Reading substitutions in a minibinder against rubrerythrin

The target is a rubrerythrin diiron-binding domain-containing protein from Candidatus Glassbacteria.

Target sequence: MSENRSQDIQLIKLAAQVEKDSLQFLDKFIERAGASQIIPFLQQVQEESKGDLETIEVLLASLESEQVTNDMAGLSLDDYVKELQKKKSERYYPQARTKELLGELYNPIRVLGYLAESLNELADFYSTSASNIFYENEKSSFINMAAKKKDRADVVSRKRKEIITRFP

Starting binder: MFKKIKKVIRQFFEALSQLIKNYPISLRISKILGLDNPEVLKDEYEIFLKFLKKLIKRGKKLLKKAIKEDIEEEKKNS

Predicted starting complex, target first:
């Protein structure tokens, strides 16, 4: 398998891992929030992220069907690449930050602020990654995803401002 | 003809080649994304060593099995 294809696969696997971490993050906060007023909004963001993960997984499946596989009887090279990407993914939804937010009194303003910041960083990830993807369909998908994350960050930021303007 | 031994050896070196190819690519991606801090780079190296050790251990096991099976096949055919 070519070095170019291997790089594209690693970037796409990293994207999938970040989307999975995003879903896990939202799950934990929705579960903790009880009857909070932002739960329907967080559930909407979660559904959009599920769609984004599905898009990335379809893209990955099409590329993996073309690669030469050699799993030495129970040793998965896919698991190696996945594990390589796991630490990189923590930049966007680090467990330490998630534990911090869960370990404090639930604060919708802090959660939405973190989510908007993370979505903007993820938009930058998709944009930078698109510049380094060699295959055109995958590059176009990442460009589209960057735009989606930017728009979603803006929606989250507006929701946060609505809550802030209610008062101190 | 020792077909199973040859298959195990080929599969081992193909898997090794994949590990050796993908590790530098992961480091390049970390640099591109501004994620090349020492903690991440250390984890990437340790993960490479972990999978290299797994590959060697699995290769030894499969080679022993392939040797036994190919020798038995030669006995049946002579």
């Amino acid at each position: 398998m070519s070095e170019n294809r291997s790089q594209d696969i690693q970037l796409i696997k990293l994207a999938a891992q970040v989307e999975k971490d995003s879903l896990q993050f939202l799950d934990k906060f929705i579960e903790r929030a009880g009857a909070s007023q932002i739960i329907p909004f967080l559930q909407q963001v979660q559904e959009e992220s599920k769609g984004d993960l599905e898009t990335i997984e379809v893209l990955l499946a099409s590329l993996e069907s073309e690669q030469v596989t050699n799993d030495m009887a129970g040793l998965s090279l896919d698991d190696y690449v996945k594990e390589l990407q796991k630490k990189k993914s923590e930049r966007y939804y680090p467990q330490a930050r998630t534990k911090e937010l869960l370990g404090e009194l639930y604060n919708p303003i802090r959660v939405l602020g973190y989510l908007a910041e993370s979505l903007n960083e993820l938009a930058d990830f998709y944009s930078t990654s698109a510049s380094n993807i060699f295959y055109e369909n995958e590059k176009s998908s990442f460009i589209n995803m960057a735009a989606k994350k930017k728009d979603r960050a803006d929606v989250v930021s507006r929701k946060r401002k609505e809550i802030i303007t209610r008062f101190p | 003809m020792f077909k199973k031994i040859k298959k195990v050896i080929r599969q081992f070196f193909e898997a090794l080649s994949q590990l050796i190819k993908n590790y530098p690519i992961s480091l390049r991606i970390s640099k591109i994304l501004g994620l090349d801090n020492p903690e991440v780079l250390k984890d990437e190296y340790e993960i490479f060593l972990k999978f290299l050790k797994k590959l060697i251990k699995r290769g030894k096991k499969l080679l022993k099995k392939a040797i036994k099976e190919d020798i038995e096949e030669e006995k049946k055919n002579s």

All structures and binding effects described here are computed, and however reasonable they look, none has been measured.

Variant 1. Changing the binder's asparagine 22 to phenylalanine and phenylalanine 51 to valine is expected to hurt binding badly. On the first helix, Asn22 hydrogen bonds to target Gln10, whereas Phe22 lies against target Leu11, Leu14, Leu77 and Tyr80. On the second, Val51 loses the old ring's contacts with target Leu75 and Glu83. The binder shifts, and its Gln18 and Leu19 leave target Leu77, so the new ring may be too bulky for the original fit. The starting design remains the reference.

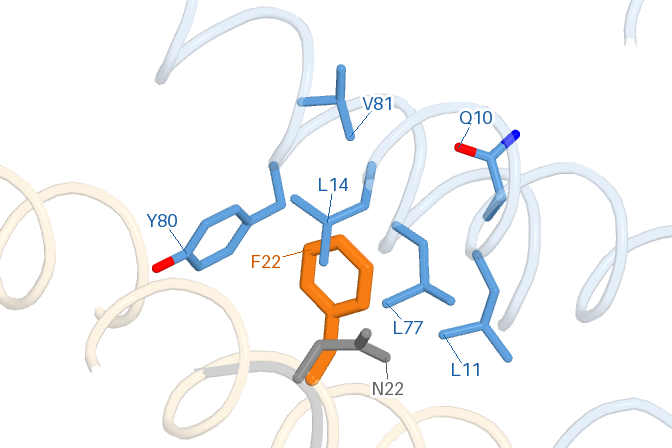
Asparagine 22 to phenylalanine near target Gln10, Leu77 and Tyr80, with the old binder laid onto the new pose, the old side chain gray, the new one orange and target residues blue. Each close-up shows one of several predicted models, with close polar atoms joined by dashes; only those that persist from model to model count as bonds in the text.

Variant 2. Glutamine 18 to glutamate with asparagine 22 to leucine is expected to help. Glu18 rests on target Leu77, as glutamine did. Leu22 gives up the hydrogen bonds to target Gln10, keeps target Val81 and adds target Tyr80. A medium-sized hydrophobic side chain plausibly suits these nonpolar neighbors, though the two effects cannot be separated. Both substitutions enter the reference.

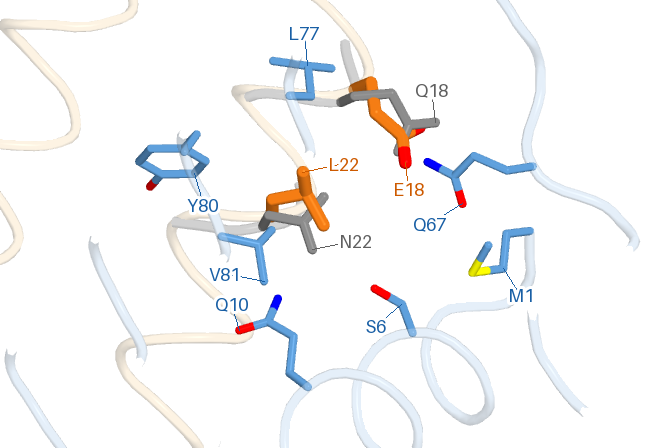
Asparagine 22 to leucine and glutamine 18 to glutamate, with target Gln10, Leu77, Tyr80 and Val81.

Variant 3. With phenylalanine 12 to histidine and phenylalanine 51 to leucine, the variant is expected to hurt binding severely. His12, on the first helix, still meets target Met72, but with a more polar ring. Leu51 retains target Tyr80 while losing Asp79 and Glu83, and binder Leu22 slips off target Val81. Either substitution could be responsible, and neither is kept.

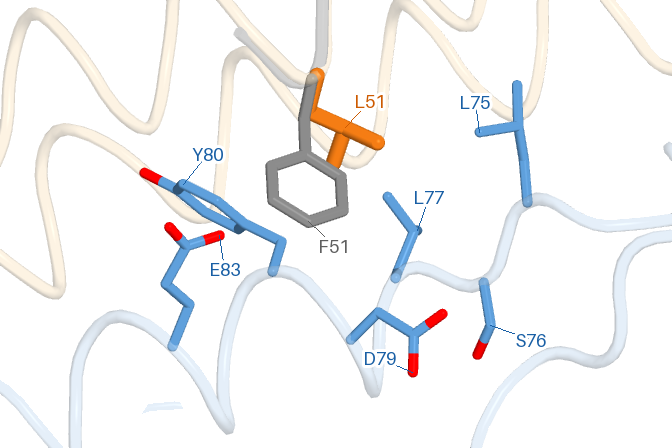
Phenylalanine 51 to leucine, with target Asp79, Tyr80 and Glu83.

Variant 4. Phenylalanine 12 to methionine plus phenylalanine 51 to glycine is expected to make little difference. Met12 moves from target Met72 to Leu75, and Gly51 has no lasting contact with the target. Elsewhere, binder Leu62 gains target Leu75 and binder Lys21 hydrogen bonds to the backbone of target Met1. These gains might offset the losses, but the contacts do not explain why glycine passes here when the leucine variant fares so poorly. The reference stands.

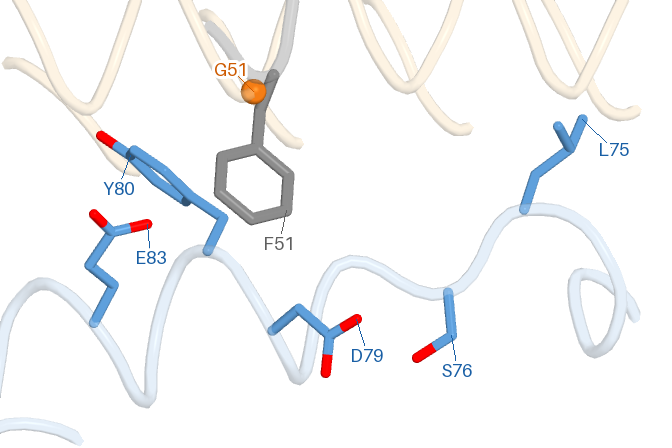
Phenylalanine 51 to glycine, with target Leu75, Asp79, Tyr80 and Glu83.

Variant 5. Leucine 19 to phenylalanine, isoleucine 25 to arginine, serine 26 to tryptophan and serine 30 to lysine, all on the first helix, are together expected to hurt greatly. In the reference, Leu19 sits against target Leu77 and Tyr80, Ile25 covers target Glu3, Ser6 and Gln7, and Ser26 hydrogen bonds to target Lys88, which Ser30 only grazes. The variant has no reliable modelled placement, so its contacts cannot be read. Four larger side chains may crowd this face, and all are dropped.

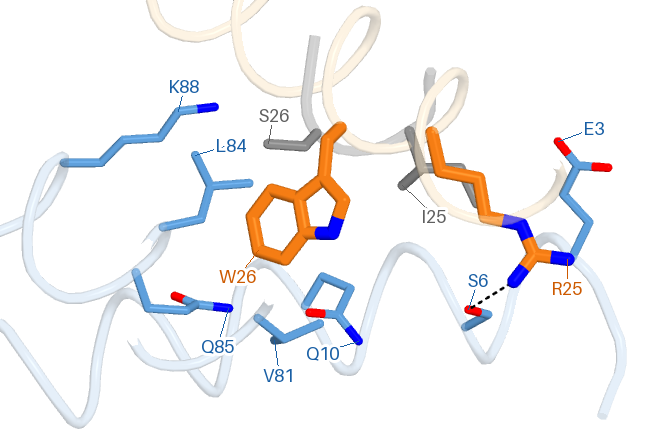
Serine 26 to tryptophan and isoleucine 25 to arginine, with target Glu3, Ser6, Gln10 and Lys88.

Variant 6. The pairing of leucine 22 to alanine with leucine 55 to lysine is expected to hurt. Ala22 keeps target Tyr80 and makes a backbone hydrogen bond to target Gln10, but no longer reaches Val81. On the second helix, Lys55 trades leucine's packing against target Met72 and Leu75 for a hydrogen bond to the Leu75 backbone. Binder Glu18 and Leu19 also lose target Leu77. The new polar bonds seem poor compensation for the lost hydrophobic contact, and the reference is unchanged.

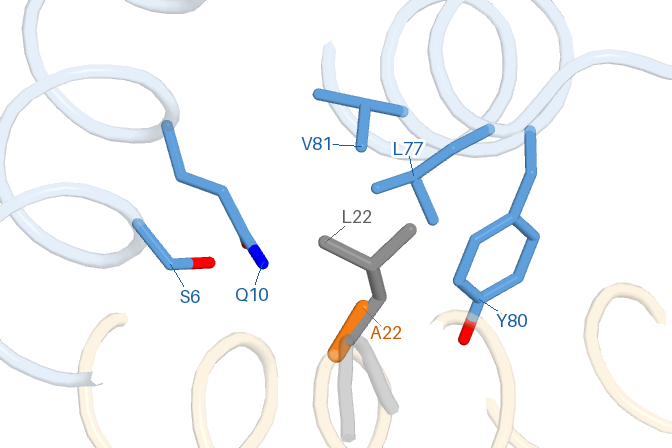
Leucine 22 to alanine, with target Gln10, Leu77, Tyr80 and Val81.

Variant 7. Leucine 19 to asparagine combined with isoleucine 29 to tyrosine is expected to hurt substantially. Leu19 normally covers target Leu77 and Tyr80, while Ile29, further along the first helix, nestles among target Gln7, Gln10, Leu11 and Lys88. No trustworthy arrangement emerges for this variant. Asparagine may be too polar for the first site, or tyrosine too large for the second. Neither is retained.

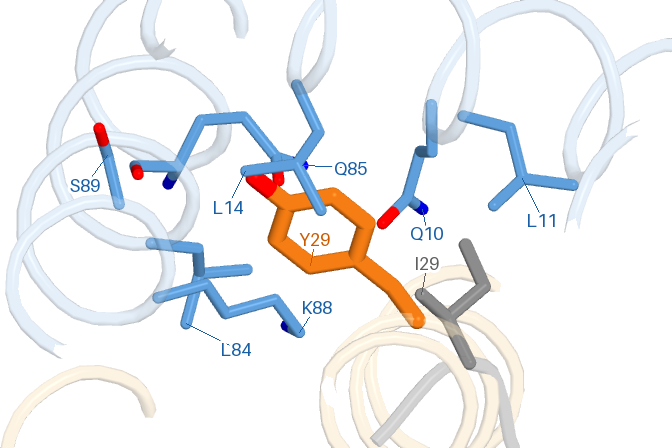
Isoleucine 29 to tyrosine, laid onto the earlier design's pose, with target Gln10, Leu11 and Lys88.

Variant 8. Making phenylalanine 12 to tryptophan, isoleucine 29 to valine, glutamate 44 to aspartate and arginine 58 to serine is expected to leave binding about the same. Trp12 stays on target Met72, and Val29 holds target Leu11 and Lys88 while releasing Gln7 and Gln10. On the second helix, Asp44 loses target Leu84 but preserves the salt bridge to Lys88. Ser58 hydrogen bonds to the backbone of target Met72, where arginine used that of Ala73. Each site keeps part of its role, which may explain the tolerance. The reference stays.

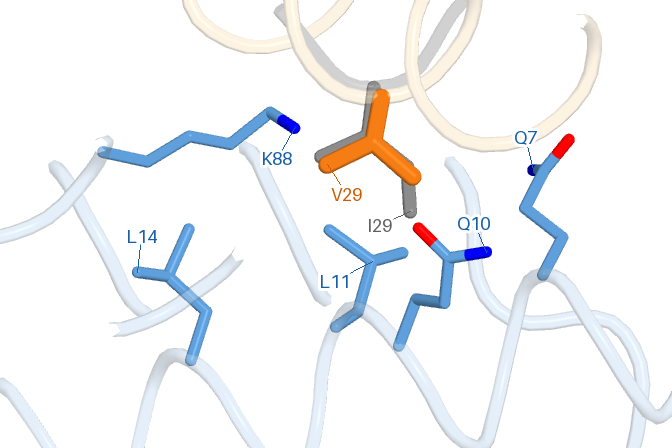
Isoleucine 29 to valine, with target Gln7, Gln10, Leu11 and Lys88.

Variant 9. Isoleucine 32 to valine alongside glutamate 44 to lysine is expected to hurt a great deal. Val32, late in the first helix, keeps isoleucine's contact with target Asn132. Lys44 still touches target Leu84, but the salt bridge to target Lys88 is gone and two positive charges are now neighbors. This reversal is the likelier cause, and a new salt bridge from binder Lys7 to target Asp71 does not rescue it. Both substitutions are discarded.

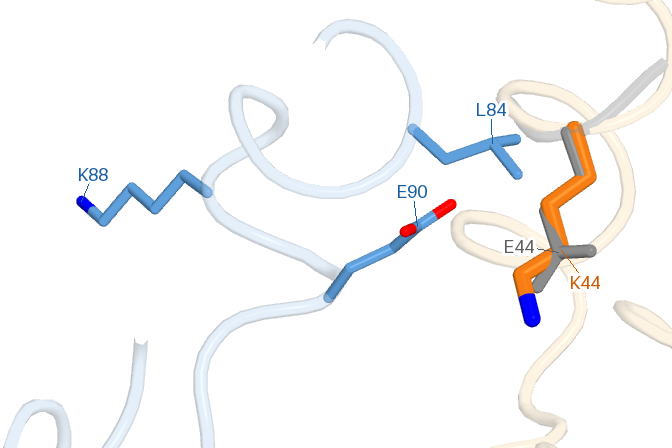
Glutamate 44 to lysine, with target Leu84, Lys88 and Glu90.

Variant 10. The substitutions isoleucine 25 to tryptophan and phenylalanine 51 to arginine are expected to hurt heavily. Trp25 exchanges target Glu3 for Gln10, and binder Arg28 loses its hydrogen bond to target Gln7. Arg51 stays on target Asp79 and Tyr80 and forms a salt bridge with Glu83. That looks favorable, so the contacts explain little, although bulk at position 25 may disturb its neighbors. The reference holds.

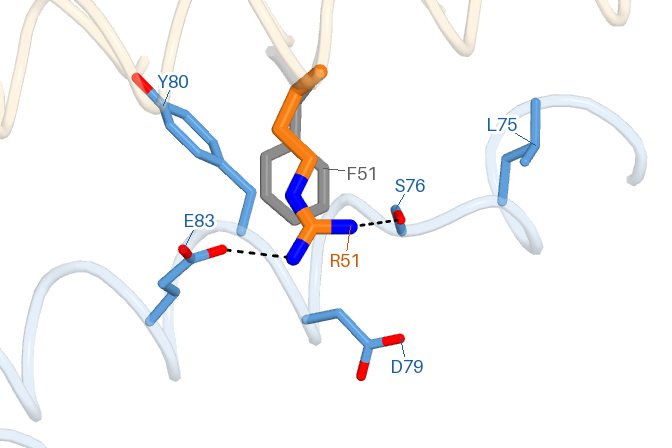
Phenylalanine 51 to arginine, with target Asp79, Tyr80 and Glu83.

Variant 11. Leucine 22 to asparagine, tyrosine 23 to phenylalanine, isoleucine 32 to threonine and leucine 55 to lysine are jointly expected to hurt. Asn22 regains its hydrogen bonds to target Gln10 and touches Leu77, but leaves Tyr80 and Val81. Phe23, like tyrosine, only brushes target Tyr80, and Thr32 stays on target Asn132. Lys55 bonds to the backbone of target Leu75 and Ser76, and both it and binder Phe12 lose target Met72. Hydrogen bonds again appear a poor trade for nonpolar packing, and nothing is carried forward.

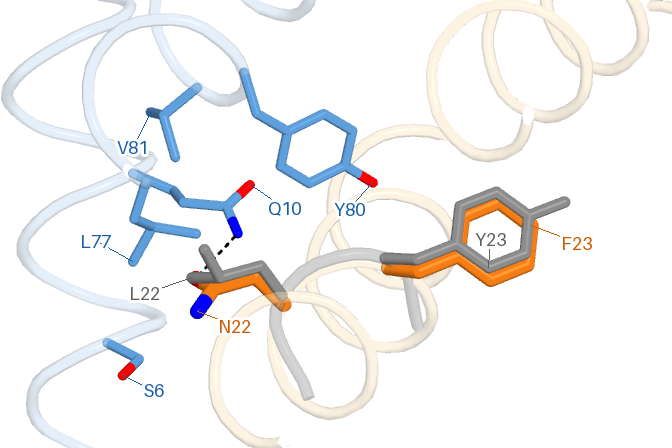
Leucine 22 to asparagine and tyrosine 23 to phenylalanine, with target Gln10, Leu77, Tyr80 and Val81.

Variant 12. Introducing leucine 22 to isoleucine, serine 26 to methionine, isoleucine 29 to leucine and glutamate 44 to serine is expected to hurt sharply. Ile22 keeps leucine's partners. Met26 spreads across target Gln10, Val81, Leu84, Gln85 and Lys88, but loses serine's side-chain hydrogen bond to Lys88. Leu29 also lets go of that lysine, and Ser44 cannot form the salt bridge. A weaker hold on target Lys88 plausibly outweighs methionine's added packing. The reference is retained.

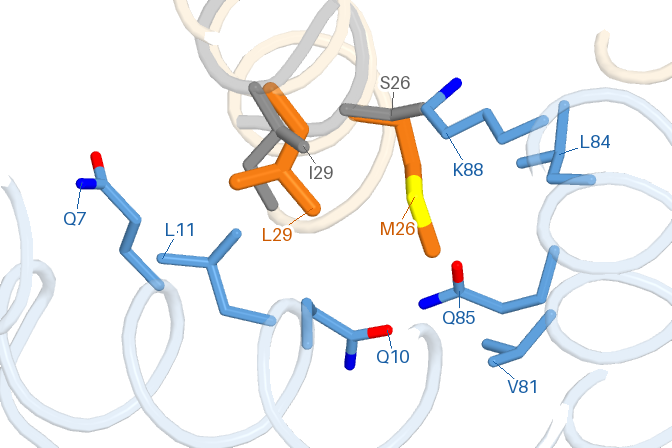
Serine 26 to methionine and isoleucine 29 to leucine, with target Gln10, Leu11, Leu84 and Lys88.

Variant 13. Leucine 55 to lysine together with arginine 58 to leucine is expected to hurt. Lys55 keeps target Leu75 and bonds to the Ser76 backbone, but loses Met72. Leu58 touches target Leu75 and gives up arginine's hydrogen bond to the Ala73 backbone. Every variant carrying Lys55 falls behind, which suggests that charge is unwelcome there, although it is never tested alone. Neither substitution is adopted.

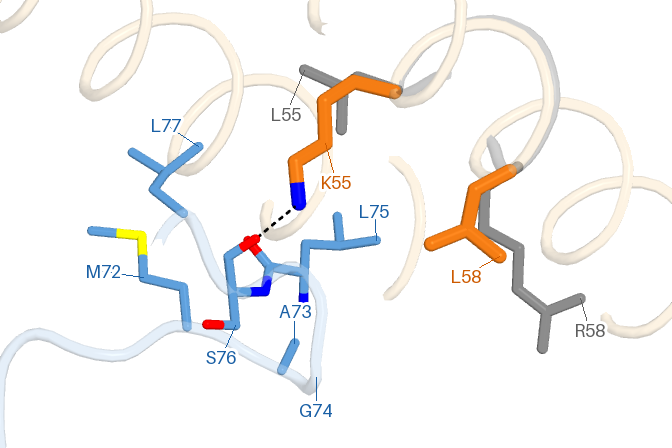
Leucine 55 to lysine and arginine 58 to leucine, with target Met72, Ala73, Leu75 and Ser76.

Variant 14. Alanine 15 to threonine, isoleucine 25 to threonine, serine 30 to asparagine and phenylalanine 51 to tryptophan are collectively expected to help. On the first helix, Thr15 settles against target Asn70, Met72 and Leu77, which alanine scarcely reaches. Thr25 keeps only target Gln7, while Asn30 adds a hydrogen bond to target Lys88. Trp51 retains target Asp79 and Tyr80, adds Leu75 and hydrogen bonds to Glu83, as its ring nitrogen allows. The gain may come from adding contacts while sparing the main existing ones, but no single substitution can be credited. All four join the reference.

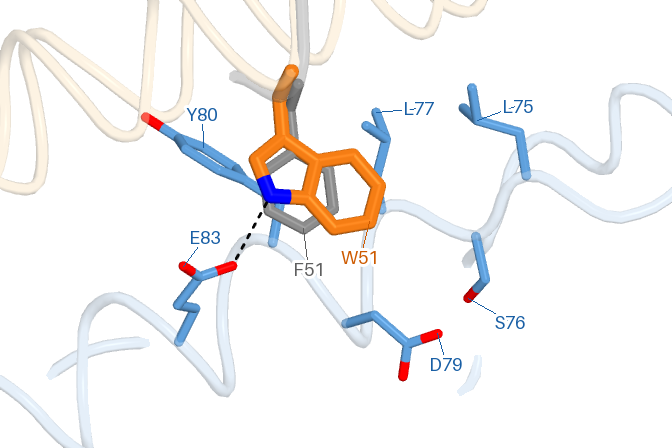
Phenylalanine 51 to tryptophan, with target Leu75, Asp79, Tyr80 and Glu83.

Variant 15. Leucine 19 to tyrosine with leucine 55 to tyrosine is expected to hurt markedly. Tyr19 meets the same target residues as leucine, Leu77 and Tyr80, while Tyr55 keeps target Met72 and adds Leu75. Binder Glu18 loses target Leu77. These small differences do not account for so large a drop, though the rings may fit leucine-sized spaces poorly. The reference is kept.

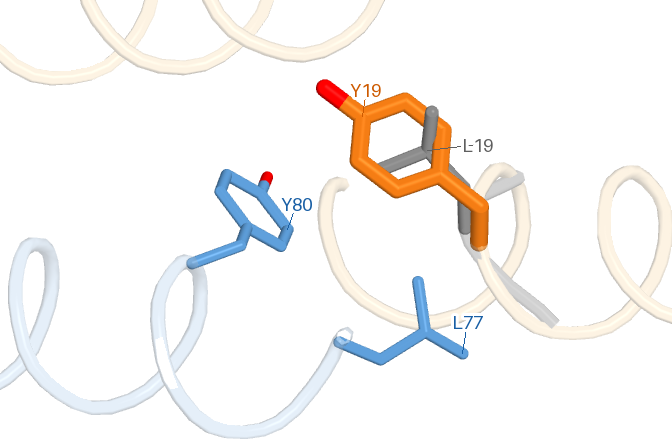
Leucine 19 to tyrosine, with target Leu77 and Tyr80.

The best design is variant 14, which carries Thr15, Glu18, Leu22, Thr25, Asn30 and Trp51 and is predicted to bind far better than the starting design.

Final binder: MFKKIKKVIRQFFETLSELIKLYPTSLRINKILGLDNPEVLKDEYEIFLKWLKKLIKRGKKLLKKAIKEDIEEEKKNS

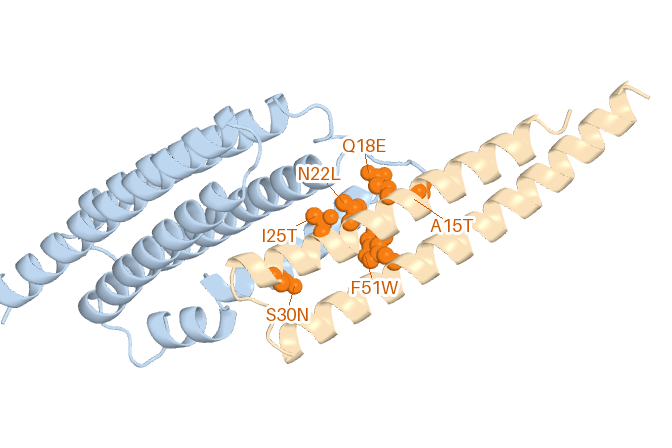
The whole final complex, with the target pale blue, the binder pale orange and side chains that differ from the start as orange spheres.

The predictions favor moderately sized nonpolar side chains over target Met72, Leu75, Leu77, Tyr80 and Val81. Leucines at binder positions 19, 22 and 55 supply them, supported by Thr15 and a hydrophobic residue at 12. At position 51, tryptophan offers both packing and a hydrogen bond to target Glu83, although the glycine variant shows that a ring is not always required.

Around target Lys88, the predictions favor an acid at binder position 44, small hydrogen-bonding residues at 26 and 30, and isoleucine or valine at 29. Binder Arg28, Asp43 and Lys50 complete the final interface with salt bridges to target Glu3, Lys87 and Glu83, respectively, while binder Leu33 covers target Phe125 and Thr128. These four are never varied.

Because substitutions always come in groups, the cautions are inferences. The predictions disfavor replacing Leu19, large side chains at 22, 25, 26 or 29, lysine or tyrosine at 55, and losing the negative charge at 44.